# Designing a minibinder for a type I restriction-modification specificity protein

The target is a type I restriction modification DNA specificity domain-containing protein from Eubacteriales.

Target sequence: MSTLGEISTIKTGKLNSEAAAINGIYPFFTCSQETYRTNTFSFDQEAVLLAGNNASAIYPLKIYCGKFDVYQRTYVISSNNRFVSNKQLYFVLKQQLNEFKGISSGTTTKFLTMKILTPIPVVIAPEDIATSFINITNKIFETIFQNQREIEHLRELQMIVLGELSRD

Starting binder: MSDDEEREIEELYDRMLELVFRMFASGLLPEQEDTIEEIDETLDKLQKTDDEREKRRYRRRLRRLMRRLERALR

All structures and outcomes here are computer predictions, not laboratory measurements.

## Round 1: L29F

L29, in the binder's second helix, rests against the target's S132, F133 and I136. What does L29F do here?

Prediction: The modelled interaction gets stronger, and L29F enters the running best. The ring keeps the same partners and may fill this largely nonpolar patch more fully. The binder also shifts, bringing its L17 against target T137, so the gain need not be local.

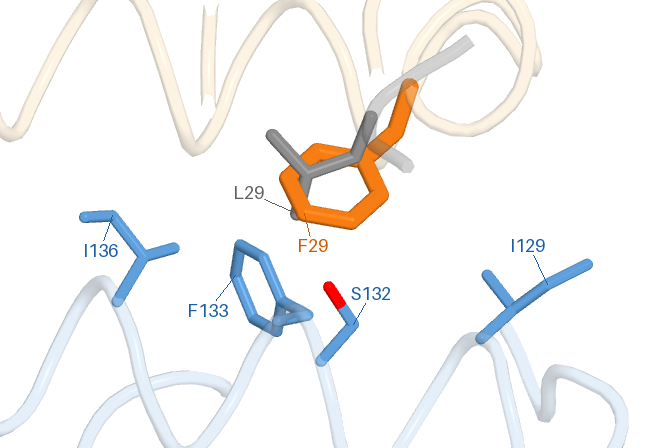
L29F beside target I129, S132, F133 and I136, with the old side chain gray, the new one orange and target residues blue. Dashes in these pictures mark polar contacts in a single prediction; the text follows the consensus of the predictions, so the two can differ.

## Round 2: E10Y/L17S/Q47Y

In the binder's first helix, E10 grazes target N147 and I151, while L17 contacts F91, T137, I140, F141 and I144. Binder Q47, in the second, hydrogen-bonds to target T143 and Q146. How does E10Y/L17S/Q47Y fare?

Prediction: Predicted affinity decreases sharply, and the mutations are dropped. Y10 meets target N147, S17 retains only F91, and Y47 loses the hydrogen bonds. Thinner packing and lost polar contacts may both contribute, but no one mutation can be blamed.

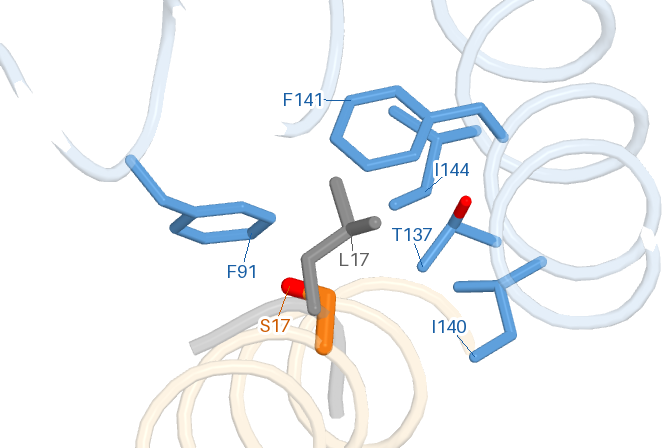
L17S with target F91, T137, I140, F141 and I144.

## Round 3: F24Y

Binder F24, in the first helix, touches target Q88, F133 and the loop residues V123 and A125. Does the hydroxyl of F24Y matter?

Prediction: It is predicted to be neutral, so F24 stays. Tyrosine keeps those contacts, reaches target A130 and hydrogen-bonds to the A125 backbone. That bond may only repay the cost of taking the hydroxyl out of water.

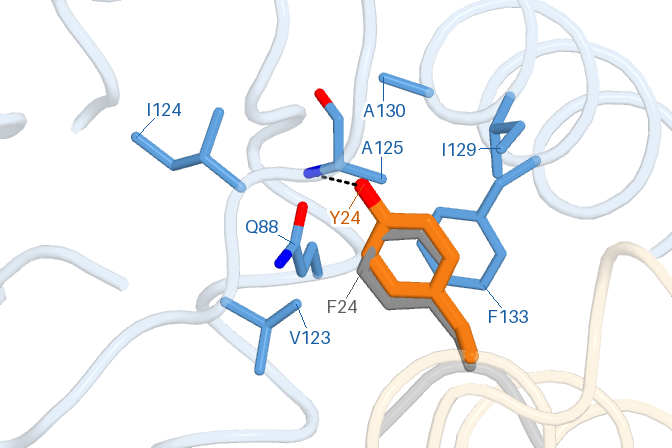
F24Y with target Q88, V123, A125, A130 and F133.

## Round 4: E6L/F21L

Along the binder's first helix, E6 touches target I151 and forms a salt bridge with R155, while F21 lies against F91 and V92. What follows from E6L/F21L?

Prediction: The pair is disfavored by the calculation and set aside. L6 keeps target I151 but cannot form the salt bridge, and L21 trades V92 for F133. Losing either the charge or the ring could be responsible.

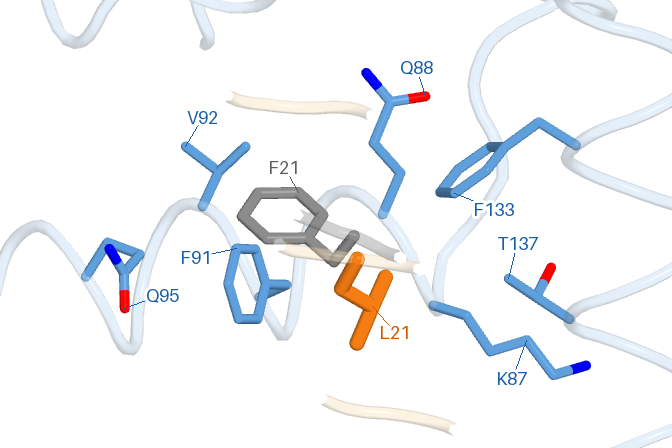
F21L with target F91, V92 and F133.

## Round 5: F24W/L43R

Binder F24 sits between the target's loop and F133. Binder L43, in the second helix, contacts target K139, I140 and T143. How does F24W/L43R compare?

Prediction: It is predicted to weaken binding and is not kept. W24 gains target I129 and A130 but leaves Q88; R43 hydrogen-bonds to T143 but leaves K139. The bulkier ring may fit awkwardly, or the arginine may be repelled by that lysine.

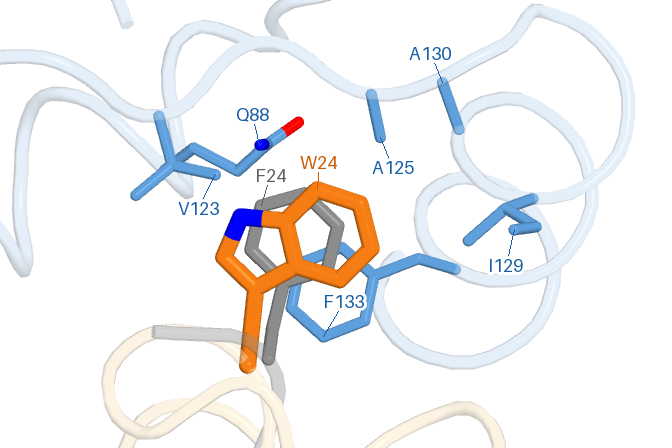
F24W with target Q88, V123, A125, I129, A130 and F133.

## Round 6: E10N

Binder E10 only brushes target N147 and I151. What happens with the shorter, uncharged side chain of E10N?

Prediction: Predicted affinity is essentially unchanged, and E10 remains. Asparagine hydrogen-bonds to target N147 and Q148, but such bonds may be worth little more than those it could make with water.

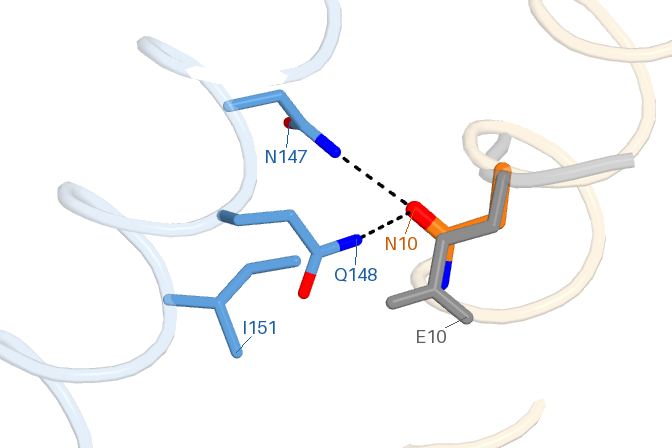
E10N with target N147, Q148 and I151.

## Round 7: M16E/F24L

Binder M16, in the first helix, leans on target I140, and binder F24 spans Q88, V123, A125 and F133. What is the effect of M16E/F24L?

Prediction: The modelled interaction gets weaker, so the running best stands. E16 still touches target I140, placing a charge against a nonpolar group, while L24 no longer reaches the loop. Either could explain the decline.

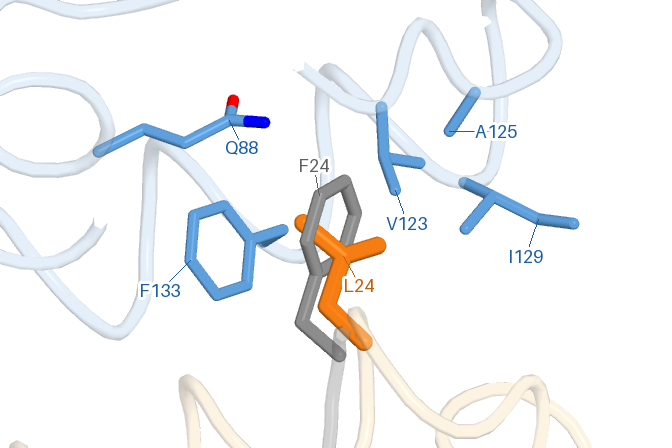
F24L with target Q88, V123, A125 and F133.

## Round 8: Y13S/K55E

Binder Y13, in the first helix, covers target T143, I144 and N147. Binder K55, in the third, forms a salt bridge with target E150. Where does Y13S/K55E lead?

Prediction: The combination is predicted to be deleterious and is discarded. S13 retains only target I144, and E55 has no lasting contact. Serine probably covers too little surface, and the reversed charge cannot pair with E150, but their separate costs are unknown.

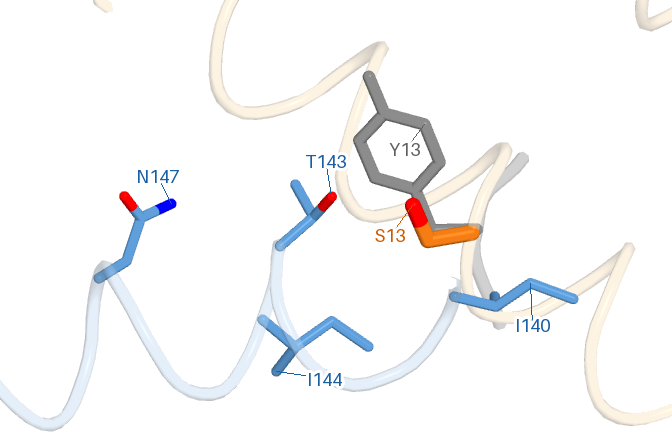
Y13S with target I140, T143, I144 and N147.

## Round 9: D14E/L17G

In the binder's first helix, D14 scarcely reaches target I144, whereas L17 contacts F91, T137, I140, F141 and I144. What does D14E/L17G bring?

Prediction: It is predicted to strengthen binding, and both mutations join the running best. G17 makes almost no contact, but E14 hydrogen-bonds to target Y90 and forms a salt bridge with K94, as binder E18 now does too. Binder E6 loses target R155.

The longer acid, perhaps helped by the helix settling differently without leucine, may outweigh the lost packing. Neither mutation is tested alone, but the large side chain at 17 appears dispensable in this setting.

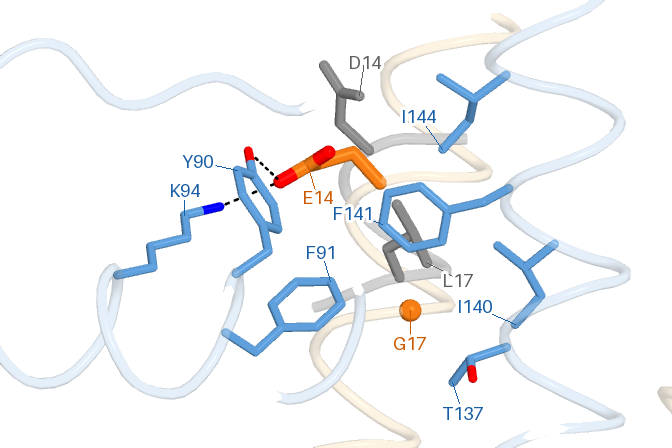
D14E/L17G with target Y90, F91, K94, I140 and I144.

## Round 10: E18D

Binder E18, in the first helix, touches target F91 and pairs with K94. Does shortening it through E18D make a difference?

Prediction: The calculation is indifferent, and E18 stays. Aspartate keeps target F91 but loses the salt bridge, perhaps cheaply because binder E14 still pairs with K94.

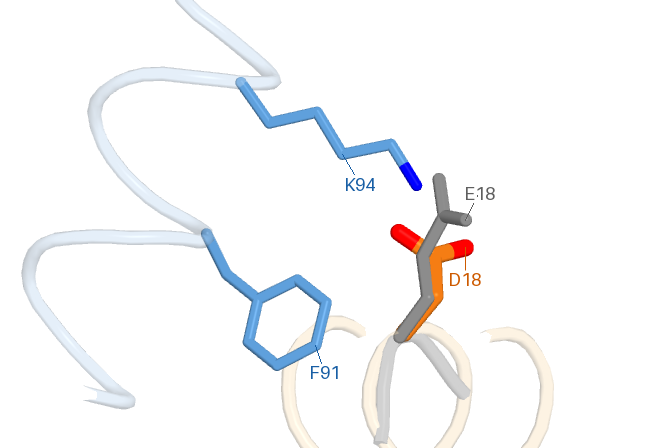
E18D with target F91 and K94.

## Round 11: Y13L

Binder Y13 now lies across target I140, T143 and I144. How does Y13L perform?

Prediction: The modelled interaction holds about level, so Y13 is retained. Leucine loses target I140 but keeps T143 and I144, suggesting that a sizable nonpolar side chain suffices without a ring.

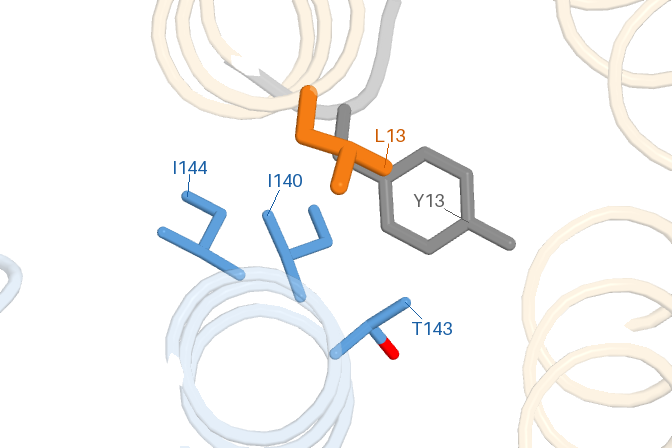
Y13L with target I140, T143 and I144.

## Round 12: E6L/E10N/F24Y

Binder E6 now sits near the like-charged target E150. Binder E10 touches target I144, and F24 contacts Q88, A125, I129 and F133. What comes of E6L/E10N/F24Y?

Prediction: Predicted affinity increases, and all three are carried forward. L6 rests against target N147, E150 and I151. N10 hydrogen-bonds to N147 and the I144 backbone, and Y24 to the A125 backbone.

Earlier, E10N and F24Y were each neutral, and E6L belonged to a disfavored pair. With the R155 salt bridge already gone, leucine may now relieve repulsion instead of removing an attraction, though the credit cannot be divided.

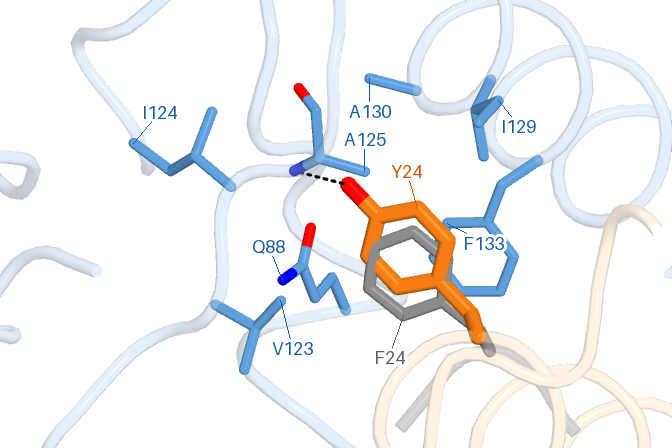
F24Y with target A125, I129, A130 and F133.

## Round 13: F21L

Binder F21 nestles among target Q88, F91, V92 and F133. What does F21L do by itself?

Prediction: This mutation is disfavored by the calculation, and F21 stays. Leucine loses target Q88 while keeping the other three. The phenyl ring probably fits better between the two target aromatics, consistent with round 4.

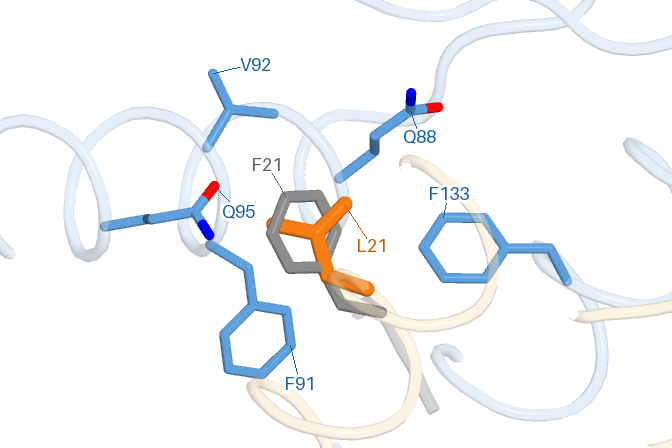
F21L with target Q88, F91, V92 and F133.

## Round 14: L43Y

Binder L43 now contacts only target K139. How is the larger side chain of L43Y received?

Prediction: It is predicted to be neutral and is not adopted. Tyrosine adds target I140, but binder Y13 and M16 lose that residue, so contact may simply be redistributed.

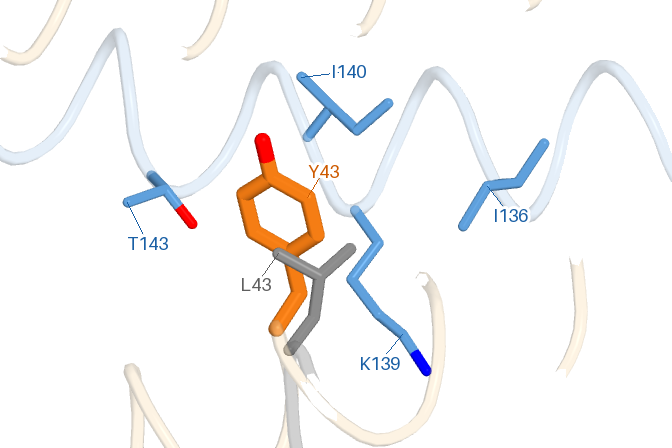
L43Y with target I136, K139, I140 and T143.

## Round 15: Y24R/A25P/D44N

Binder Y24 hydrogen-bonds to target A125 and touches I129, A130 and F133, while its neighbor A25 skims V123. Binder D44, in the second helix, forms a salt bridge with target K139. What results from Y24R/A25P/D44N?

Prediction: The modelled interaction gets far weaker, and the mutations are dropped. No reliable binding arrangement emerges, so new contacts cannot be read. Arginine brings charge to a nonpolar site, proline can disrupt a helix, and asparagine cannot form the salt bridge; any could contribute.

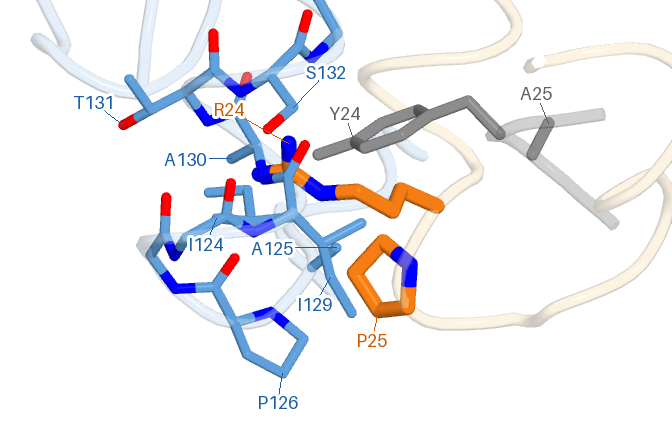
Y24R/A25P laid onto the earlier design's pose, near target A125, I129, A130 and F133.

## The overall best design

The best design comes from round 12 and carries E6L/E10N/D14E/L17G/F24Y/L29F. It is predicted to bind far more strongly than the start, with a confidently modelled interface.

Final binder: MSDDELREINELYERMGELVFRMYASGLFPEQEDTIEEIDETLDKLQKTDDEREKRRYRRRLRRLMRRLERALR

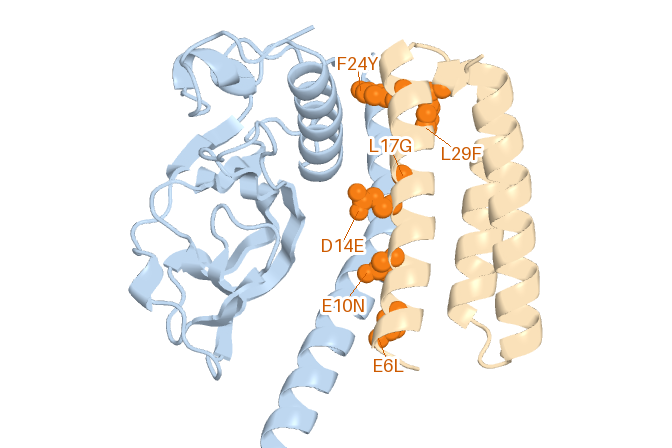
The final complex, with the target pale blue, the binder pale orange and side chains that differ from the start as orange spheres.

## What this target wants

The predictions favor aromatic side chains around target F133: phenylalanine at binder positions 21 and 29, each supported by a single mutation, and phenylalanine or tyrosine at 24. Against target T143 and I144, binder position 13 accepts tyrosine or leucine.

Two further combinations are favored as sets. One is binder E14, reaching target Y90 and K94, together with G17. The other is binder L6 near target I151 and N10 bonded to N147, together with Y24. Binder D40 and D44 pair with target K139, though neither is tested alone, while positions 18 and 43 tolerate some variation.

The calculations argue against leucine at binder position 21. Less certainly, because these mutations come in groups, they discourage leucine, tryptophan or arginine at 24, serine at 13, proline at 25, glutamate at 16 or 55, and arginine at 43. Extra hydrogen bonds or contacts alone do not guarantee higher predicted affinity.